# Reading an antibody interface on 4-carboxymuconolactone decarboxylase, change by change

The target is 4-carboxymuconolactone decarboxylase from Pseudomonadota, and the binder is an antibody Fv. The binder covers a surface where helices meet short loops. Charged and polar side chains make up much of this patch, and a smaller greasy area lies near the target's C-terminus. HC and LC mark the binder's heavy and light chains, and each chain is numbered sequentially from its first residue.

Target: MQDEQYQQGLSTRREVMGDAFVDRALAGTTPFTQPIQDHISRNAWGDVWQREGLDRKTRSLVTVAMLTALGKQHELKGHLRGALNNGATVQELQEVLLHAAVYCGIPASVDAFRTAAEVIDGA

Starting binder, HC then LC: VH: QVQLVQSGAEVKKPGESLKISCKGSGYTFTDAQIGWVRQKPGKGLEWVGIIQPLLGNTRYSPSFQGLVTFSADKSSSTAYLQWSSLQASDTAIYYCARLTYILSNFVMDVWGQGTTVTVSS VL: QSVLTQPPSASGTPGQRVTISCSGGSSNTRINNVNWYQQLPATAPKLLIYNNNKRPSGVSDRFSGSKSGTSASLAISGLQSVDEADYFCAAQLGNSKIMLFGGGTKLTVL

Predicted structure:
Amino acid sequence: MQDEQYQQGLSTRREVMGDAFVDRALAGTTPFTQPIQDHISRNAWGDVWQREGLDRKTRSLVTVAMLTALGKQHELKGHLRGALNNGATVQELQEVLLHAAVYCGIPASVDAFRTAAEVIDGA
Amino acid sequence: QVQLVQSGAEVKKPGESLKISCKGSGYTFTDAQIGWVRQKPGKGLEWVGIIQPLLGNTRYSPSFQGLVTFSADKSSSTAYLQWSSLQASDTAIYYCARLTYILSNFVMDVWGQGTTVTVSS
Amino acid sequence: QSVLTQPPSASGTPGQRVTISCSGGSSNTRINNVNWYQQLPATAPKLLIYNNNKRPSGVSDRFSGSKSGTSASLAISGLQSVDEADYFCAAQLGNSKIMLFGGGTKLTVL
């Protein structure tokens, strides 16, 4: 059942990540992956991303930093685009990745810089 | 020193196409977004939509979805607003504005001078 | 396209304080940060107040803004004839990239 929390979450996900990104994610969903897609829309986008304690740009920058630390380059690419869409500048992303080099390690930061370069130079 | 300079006034007939421009200077063009605002004669301001020049992502006001197209040329620091088929009701002044994100808010901090578009038979 | 309500006109005499209201009177939108734009006759709009109460560089301290609940206000103290203009409030629709404008208030200085 797709309740109000899910629908609000999906709307927020589209605003942050873009319609094309969300359309691909939903179109690629199988019966096996449906539960994680529902969970993402309901509990990330429909719950945490609804909170007002951090603005959306700040949430995107924090997400970029955490994905850098985790080495999740596929997810990172999407959230780099989302951060730019939410008003982050290229310089702010650069600073976040440099900060991550100090606290998460240079190799993780270098990988994240490669992914960010694909987003920025490929745009 | 930050400026947005728009292309000159246009007089068109219904059914004709049109592309107007908005050139930014005095800042890194891809660091901010460009919004478009319509003002019909004697009326208030209406949101047309926004483009992120680095990525090319757009968001149109529902009233304008399918009626106009935004684009941007990063190399010339220029954003464009375009119609494939003008109508008399498109007669208005069209402003571009730079949107910057300040404290959880998109703010139109610099405006172009406006481009007057007149569509008449 | 406007869900922000402004009075269509306001007036005052030189030296007086005038306020212009802006209300998200519709029940269907969350309105957070209000910006105010001044449009002098035959000119482009200009940012006057952002984020409810902040003035950009170059804007006189005679202009101030406030927000309480779903209502916002622009105040002009020490009214001058050069203040005669249209004033628009604006806000994002929720957190979207859809900007809402009030209908505008024509200020006349008597």
């Amino acid at each position: 059942m797709q309740d109000e929390q899910y629908q609000q979450g999906l709307s927020t996900r589209r605003e942050v990540m873009g319609d094309a990104f969300v359309d691909r994610a939903l179109a690629g969903t199988t019966p096996f992956t449906q539960p994680i897609q529902d969970h993402i829309s309901r509990n990330a986008w429909g719950d945490v991303w609804q909170r007002e304690g951090l603005d959306r740009k700040t949430r995107s920058l924090v997400t970029v930093a955490m994905l850098t630390a985790l080495g999740k380059q596929h997810e990172l690419k999407g959230h780099l685009r989302g951060a730019l869409n939410n008003g982050a500048t290229v310089q702010e992303l650069q600073e976040v990745l440099l900060h991550a080099a100090v606290y998460c390690g240079i190799p993780a930061s270098v990988d994240a810089f490669r992914t960010a370069a694909e987003v920025i130079d490929g745009a | 020193q930050v400026q947005l300079v728009q292309s000159g006034a246009e007089v068109k007939k219904p059914g004709e196409s049109l592309k107007i421009s908005c050139k930014g200077s005095g800042y890194t063009f891809t660091d901010a977004q460009i919004g478009w605002v319509r003002q019909k004669p004697g009326k208030g301001l209406e949101w047309v939509g926004i483009i992120q020049p680095l990525l090319g992502n757009t968001r149109y006001s529902p009233s304008f979805q399918g009626l106009v197209t935004f684009s941007a040329d990063k190399s010339s620091s220029t954003a464009y607003l375009q119609w494939s088929s003008l109508q008399a009701s498109d007669t208005a002044i069209y402003y571009c504005a730079r949107l910057t994100y300040i404290l959880s808010n998109f703010v139109m901090d610099v405006w172009g001078q406006g481009t007057t578009v007149t569509v008449s038979s | 396209q406007s869900v922000l309500t402004q009075p269509p006109s306001a007036s005052g005499t030189p030296g007086q304080r005038v306020t212009i209201s802006c209300s998200g009177g519709s029940s269907n939108t969350r309105i957070n940060n209000v910006n105010w734009y001044q449009q002098l006759p035959a000119t482009a709009p200009k940012l006057l107040i952002y984020n409810n109460n902040k003035r950009p560089s170059g804007v006189s301290d005679r202009f101030s803004g406030s927000k309480s609940g779903t209502s916002a206000s622009l105040a002009i103290s020490g009214l001058q004839s050069v203040d005669e203009a249209d004033y628009f409030c604006a806000a994002q629709l929720g957190n979207s990239k859809i900007m809402l404008f009030g209908g505008g208030t024509k200020l006349t200085v008597l």

In the starting complex, HC Leu54 and Leu55 in CDR-H2 covered the target's Leu84, flanked by Arg81 and Ala123. HC Gln33 in CDR-H1 hydrogen-bonded to the backbone of target Asn85. In CDR-H3, HC Tyr101 lay over target Asp55, Lys57 and Gly87, while HC Ser104 hydrogen-bonded to Asp55. On the light chain, Arg30 formed a salt bridge with target Glu52, and Asn95 and Lys97 met Arg56 and Asn85.

Structures and outcomes alike were computed: a structure prediction model's confidence in the interface stood in for the effect of each change, and nothing was measured. Each design is compared with the template, the best design up to that point.

## 1. HC p.Asn57Asp

This CDR-H2 change was predicted to be beneficial, and the design became the template. Asn57 had made only marginal contact with target Asn85. Asp57 formed a salt bridge with target Arg81 and both hydrogen-bonded to and packed against Asn85. A negative charge beside Arg81 probably suits this spot better than a neutral amide.

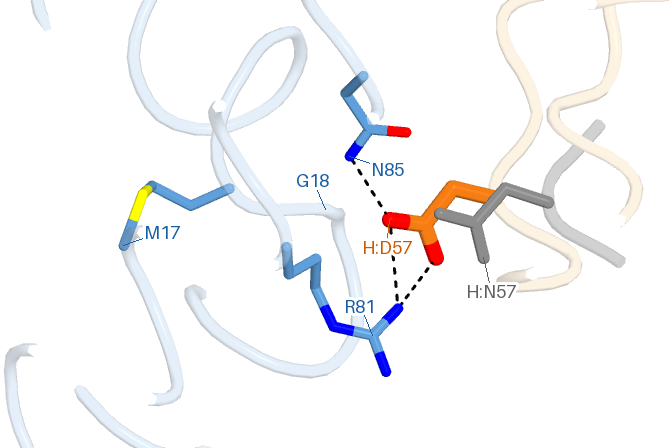
HC p.Asn57Asp, with the old side chain in gray, the new one in orange and target residues, including Arg81 and Asn85, in blue. Each close-up shows one of several predicted models, with close polar atoms joined by dashes; the text follows the consensus of the predictions, so the two can differ.

## 2. HC p.Gln52Trp/p.Asp57Leu

With both CDR-H2 changes, the design ranked far lower, and the template stayed as it was. In the template, HC Gln52 packed against target Leu84, and HC Asp57 held Arg81 and Asn85. Neither replacement was placed reliably enough to read its contacts. Leu57 cannot carry the charge that paired with Arg81, which may have contributed, but the two changes were not separated.

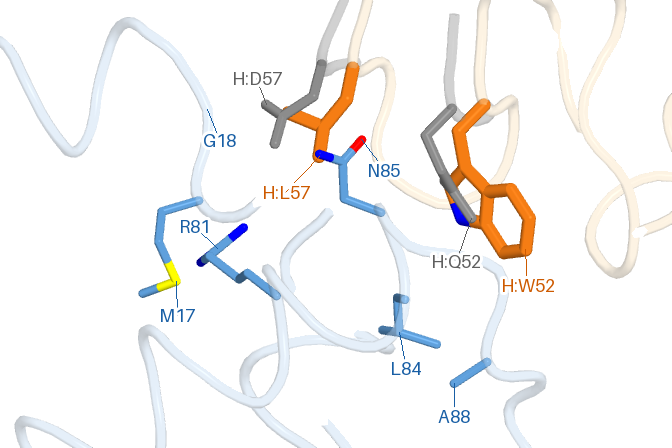
HC p.Gln52Trp/p.Asp57Leu, shown with target residues including Arg81, Leu84 and Asn85.

## 3. HC p.Thr28Asp

This CDR-H1 change was predicted to be neutral, so the template was kept. Neither Thr28 nor Asp28 made a lasting contact with the target. That fits the outcome: a new charge out of reach of the target would be expected to matter little.

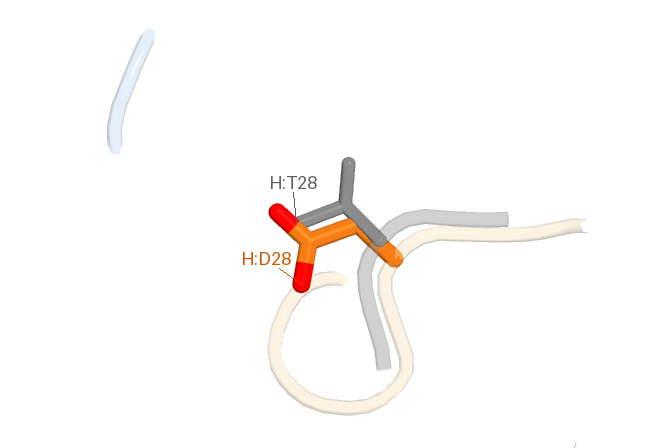
HC p.Thr28Asp, with no target residue close enough to be drawn.

## 4. HC p.Gln33Asn

Computed binding went down with this CDR-H1 change, and the template was not replaced. Gln33 had hydrogen-bonded to the backbone of target Leu84 and Asn85. Asn33 came only loosely near Leu84, Asn85 and Gly87, even though LC Lys97 gained a side-chain hydrogen bond to the backbone of Glu15. Asn has the same amide on a shorter side chain, so lost reach is a likely reason.

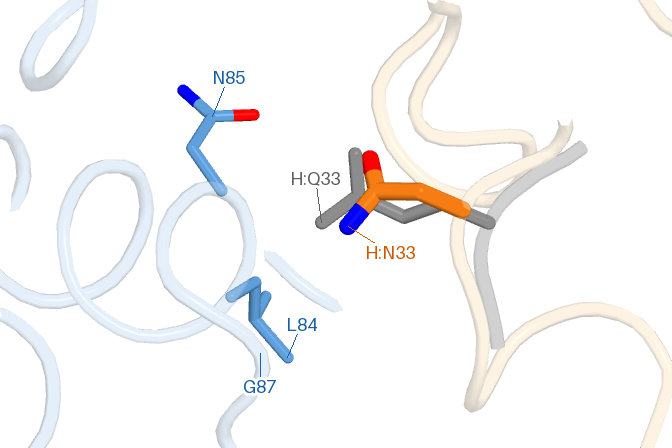
HC p.Gln33Asn, shown with target Leu84, Asn85 and Gly87.

## 5. HC p.Gln52Ile/p.Tyr101Lys

This pair, one change in CDR-H2 and one in CDR-H3, was predicted to be strongly deleterious; the template held. Gln52 had packed against target Leu84. Tyr101 had hydrogen-bonded to Asp55 and lain against Asp55, Lys57 and Gly87. Neither new side chain had a reliable position. Lys101 lacks the aromatic ring that covered this loop, a plausible cost, though the design cannot say which change did the harm.

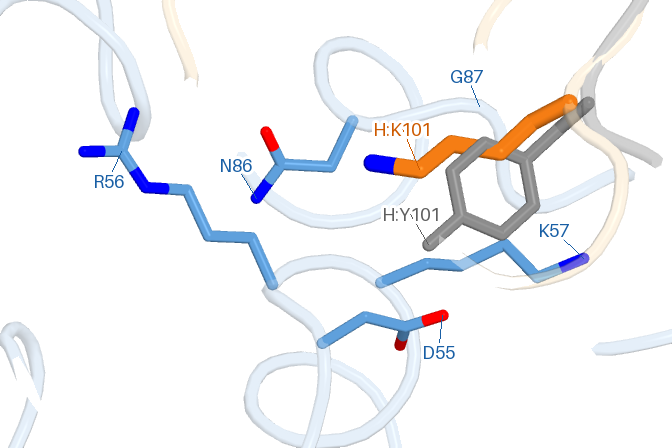
HC p.Tyr101Lys from the paired design, shown with target residues including Asp55, Lys57 and Gly87.

## 6. LC p.Asn95Ser

The design ranked level with the template, which was therefore retained. In CDR-L3, both Asn95 and Ser95 used their own backbone to hydrogen-bond to target Arg56, and both packed against it. Since the backbone makes that bond, the smaller side chain probably changed little. Elsewhere, LC Arg30 added packing on Glu52, while HC Asp31 lost its contact with Thr89.

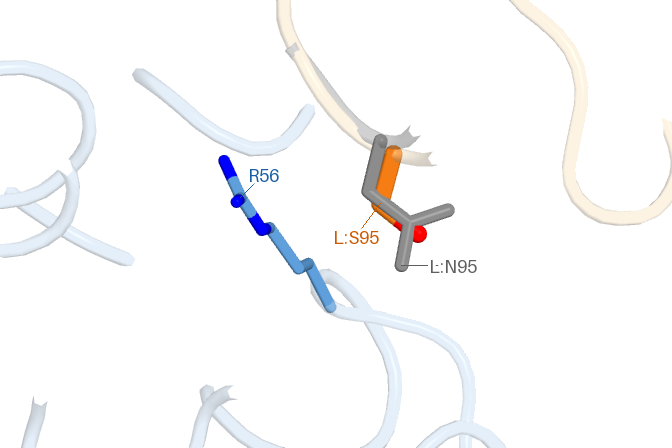
LC p.Asn95Ser, shown with target Arg56.

## 7. HC p.Gln33His

Here the CDR-H1 change raised computed binding, and the design became the new template. Gln33 had bonded to the backbone of target Leu84 and Asn85. His33 kept the bond to the backbone of Asn85 and also packed against that residue. Its aromatic ring, polar yet broad, may serve both roles. HC Arg59 also shifted, giving up Ser11 for packing on Arg14 and a salt bridge with Asp19, and HC Asp31 bonded to the backbone of Val90.

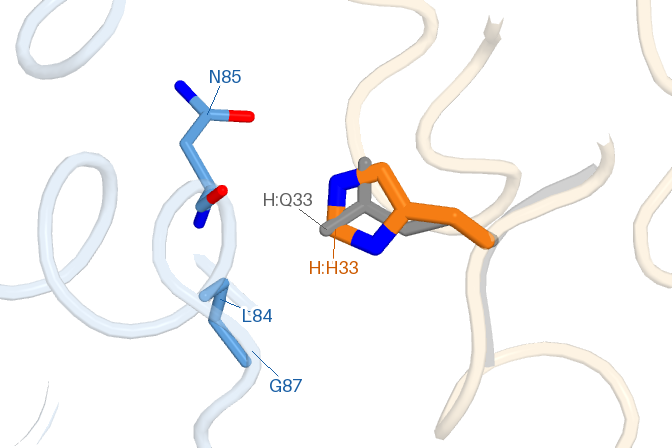
HC p.Gln33His, shown with target Leu84, Asn85 and Gly87.

## 8. HC p.Leu54Tyr/p.Leu55Met

The two CDR-H2 changes together sent the design far down the ranking, and the template was unchanged. Leu54 had packed against target Leu84 and Ala123, and Leu55 against Arg81 and Leu84. Tyr54 reached further, to Val90 and Ile120, with a hydrogen bond to the backbone of Ile120; Met55 added Val119 and Ala123. More contacts accompanied a much worse prediction, so the contact list does not explain the result, nor can the two changes be told apart.

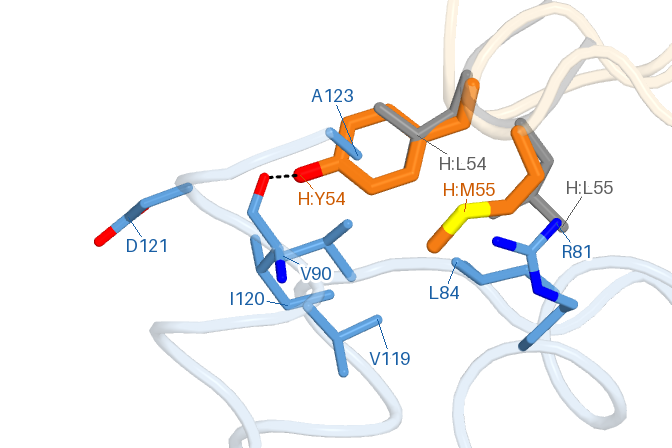
HC p.Leu54Tyr/p.Leu55Met, shown with target residues including Arg81, Leu84, Val90 and Ile120.

## 9. LC p.Lys97Arg

This CDR-L3 change was predicted to be deleterious, leaving the template in place. Lys97 had bonded through its side chain to the backbone of target Asn85. Arg97 bonded instead to the backbone of Glu15 and packed against Asn85; in both cases residue 97 also used its own backbone to bond to Glu15. HC Asp57 lost its salt bridge with Arg81, and HC Leu54 its packing on Ala123, while HC Arg59 gained a salt bridge with Glu15. This mixture of gains and losses gives no clear reason for the drop.

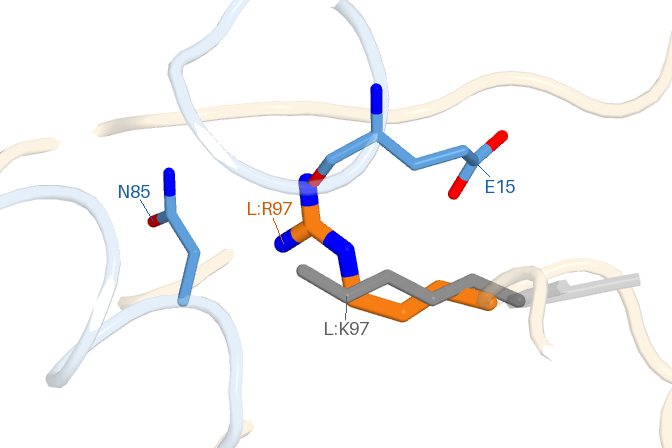
LC p.Lys97Arg, shown with target Glu15 and Asn85.

## 10. HC p.Leu54Gly/p.Arg59Tyr

Computed binding fell sharply for this CDR-H2 pair, and the template stood. Leu54 had packed against target Leu84 and Ala123, whereas Gly54 only grazed Ala123. Arg59 had packed on Arg14 and Glu15 and formed a salt bridge with Asp19; Tyr59 hydrogen-bonded to Asn85 and to the backbone of Glu15. Loss of greasy bulk at 54 and of positive charge at 59 could both have hurt, but their shares are unknown.

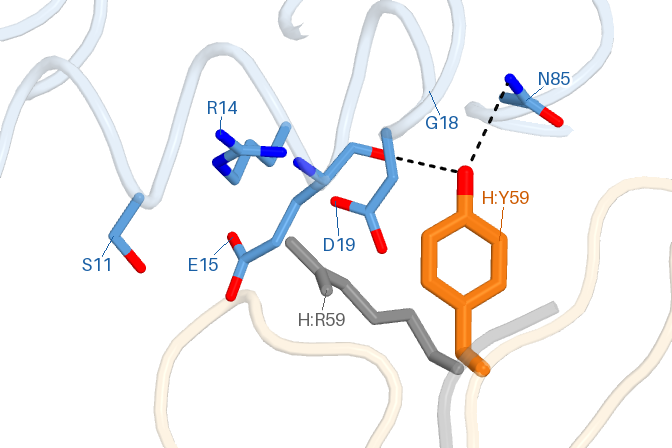
HC p.Arg59Tyr from the paired design, shown with target residues including Arg14, Glu15, Asp19 and Asn85.

## 11. HC p.Leu55Ile/LC p.Lys97Arg

This combination was predicted to be beneficial and replaced the template. Ile55 packed against target Arg81 and Leu84, just as Leu55 had. Arg97 hydrogen-bonded to the side chain of Asn85 and the backbone of Glu15, and packed against Asn85. HC Gln52 gained packing on Leu84, and LC Ser96 on Glu15. The salt bridge between HC Asp57 and Arg81 was again lost, so it cannot have been essential. Design 9 carried Arg97 without Ile55 and ranked lower, so Ile55 helped in the presence of Arg97. Its unchanged contacts do not show why.

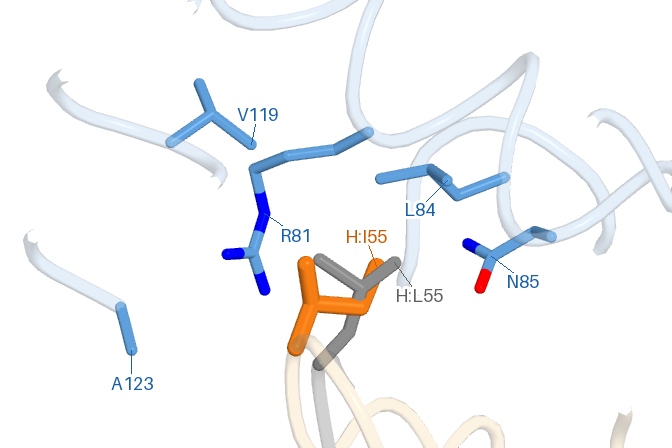
HC p.Leu55Ile, shown with target residues including Arg81, Leu84 and Asn85.

## 12. HC p.Asp31Asn/LC p.Asn28Lys

The pair, in CDR-H1 and CDR-L1, was predicted to be neutral, and the template carried on. HC Asp31 had packed on target Thr89. Asn31 kept that contact and added hydrogen bonds to Gln91 and to the backbone of Val90. LC residue 28 had no lasting target contact before or after. The extra bonds brought no predicted gain, and the contacts do not say why.

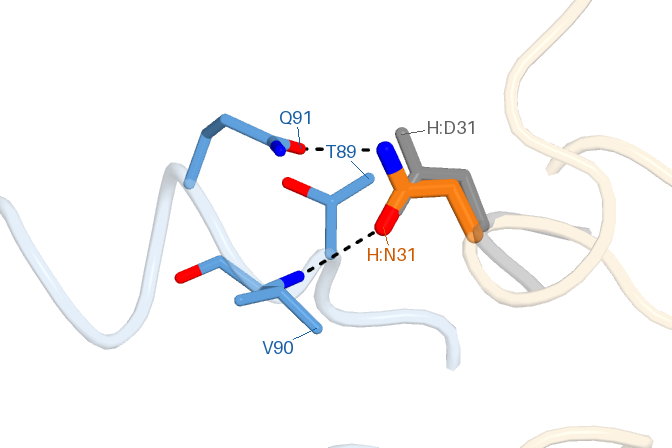
HC p.Asp31Asn from the paired design, shown with target Thr89, Val90 and Gln91.

## 13. LC p.Asn28Lys

On its own, this CDR-L1 change left the ranking about where it was, and the template did not move. Neither Asn28 nor Lys28 made a steady contact with the target. The added positive charge probably sat too far away to count.

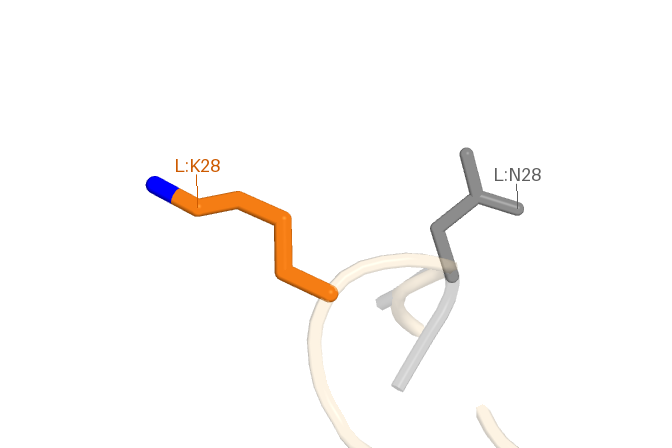
LC p.Asn28Lys, with the old binder laid onto the new pose and no target residue close enough to be drawn.

## 14. HC p.Asp31Asn

Alone, this CDR-H1 change was also predicted to be neutral, and the template remained. Asn31 again packed on target Thr89 and hydrogen-bonded to Gln91 and the backbone of Val90. HC Arg59 gained a salt bridge with Glu15 as well. Swapping a charged side chain for a neutral one of similar size was evidently tolerated here.

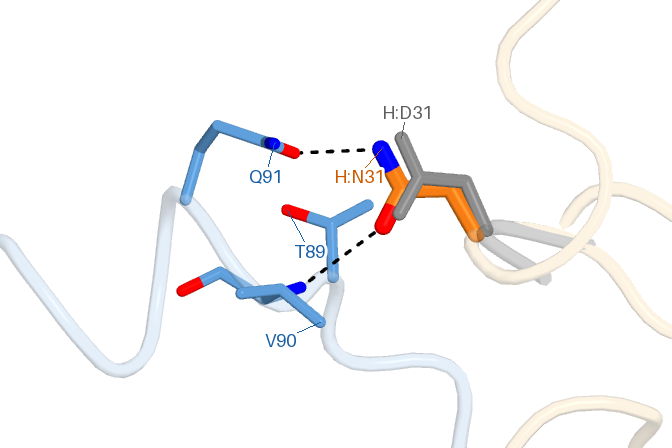
HC p.Asp31Asn, shown with target Thr89, Val90 and Gln91.

## 15. HC p.Leu54Phe

This single CDR-H2 change was predicted to be strongly deleterious, so the template was kept. Leu54 had packed against target Leu84 and Ile120. Phe54 held both and added Val90, so no lost contact accounts for the fall. The larger, rigid ring may simply fit this greasy area less well than Leu.

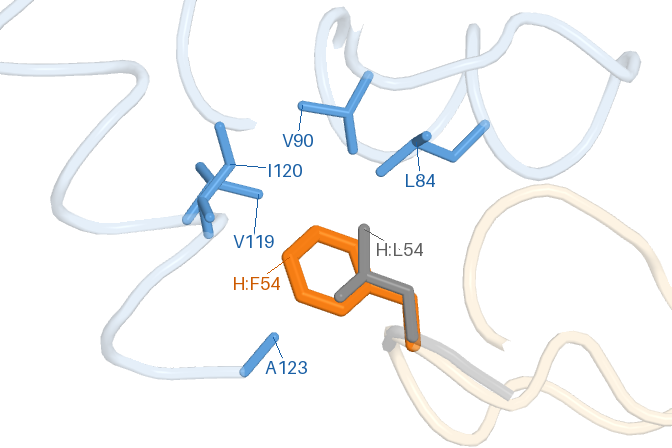
HC p.Leu54Phe, shown with target residues including Leu84, Val90 and Ile120.

## 16. LC p.Arg97Tyr

With this CDR-L3 change, the design ranked far lower and did not displace the template. Arg97 had bonded to the side chain of target Asn85 and the backbone of Glu15. Tyr97 still packed on Asn85 and bonded to its backbone, but lost Glu15. HC Asp57 regained its salt bridge with Arg81, which did not rescue the design. Losing a positive charge near acidic Glu15 is one likely reason.

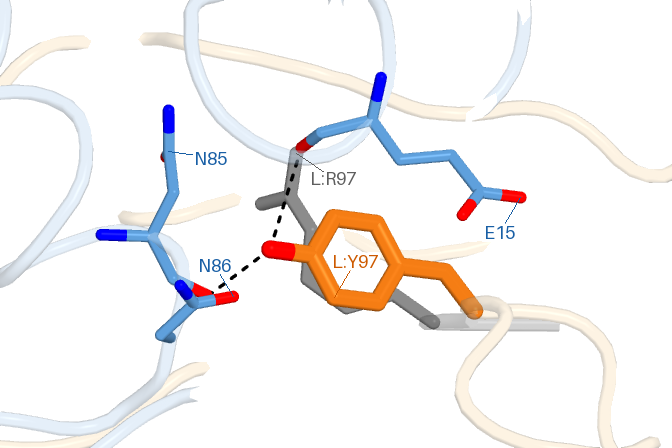
LC p.Arg97Tyr, shown with target Glu15, Asn85 and Asn86.

## The best design

The best design was the one from design 11, carrying HC p.Gln33His/p.Leu55Ile/p.Asn57Asp and LC p.Lys97Arg. It ranked far above the starting binder, with moderate confidence in its predicted interface.

Final binder, HC then LC: VH: QVQLVQSGAEVKKPGESLKISCKGSGYTFTDAHIGWVRQKPGKGLEWVGIIQPLIGDTRYSPSFQGLVTFSADKSSSTAYLQWSSLQASDTAIYYCARLTYILSNFVMDVWGQGTTVTVSS VL: QSVLTQPPSASGTPGQRVTISCSGGSSNTRINNVNWYQQLPATAPKLLIYNNNKRPSGVSDRFSGSKSGTSASLAISGLQSVDEADYFCAAQLGNSRIMLFGGGTKLTVL

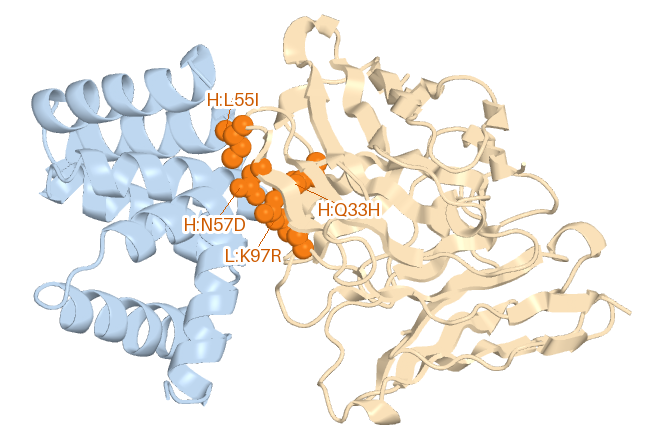
The whole final complex, with the target in pale blue, the binder in pale orange and the side chains that differ from the start as orange spheres.

## What this target wants from a binder

The predictions favor a polar grip on target Asn85 from several sides. At HC 33, His ranked above Gln, and the shorter Asn below it. At HC 57, Asp was favored over Asn, though its salt bridge with Arg81 came and went. At LC 97, a positive side chain suited the ground between Glu15 and Asn85: Arg was favored alongside HC Ile55 but not alongside Leu55, and Tyr did badly.

Near target Leu84, the predictions favor a medium-sized greasy side chain at HC 54. Phe alone was strongly disfavored, and Tyr and Gly appeared only in pairs that fared badly. Ile is the best-supported choice at HC 55, at least with LC Arg97.

Keeping HC Gln52, Arg59 and Tyr101 looks prudent, but their replacements were tested only in pairs, so the evidence is indirect. HC 28, HC 31, LC 28 and LC 95 tolerated the changes tried. Above all, added contacts are a poor guide by themselves: Tyr and Phe at HC 54 touched more of the target in designs that ranked far lower.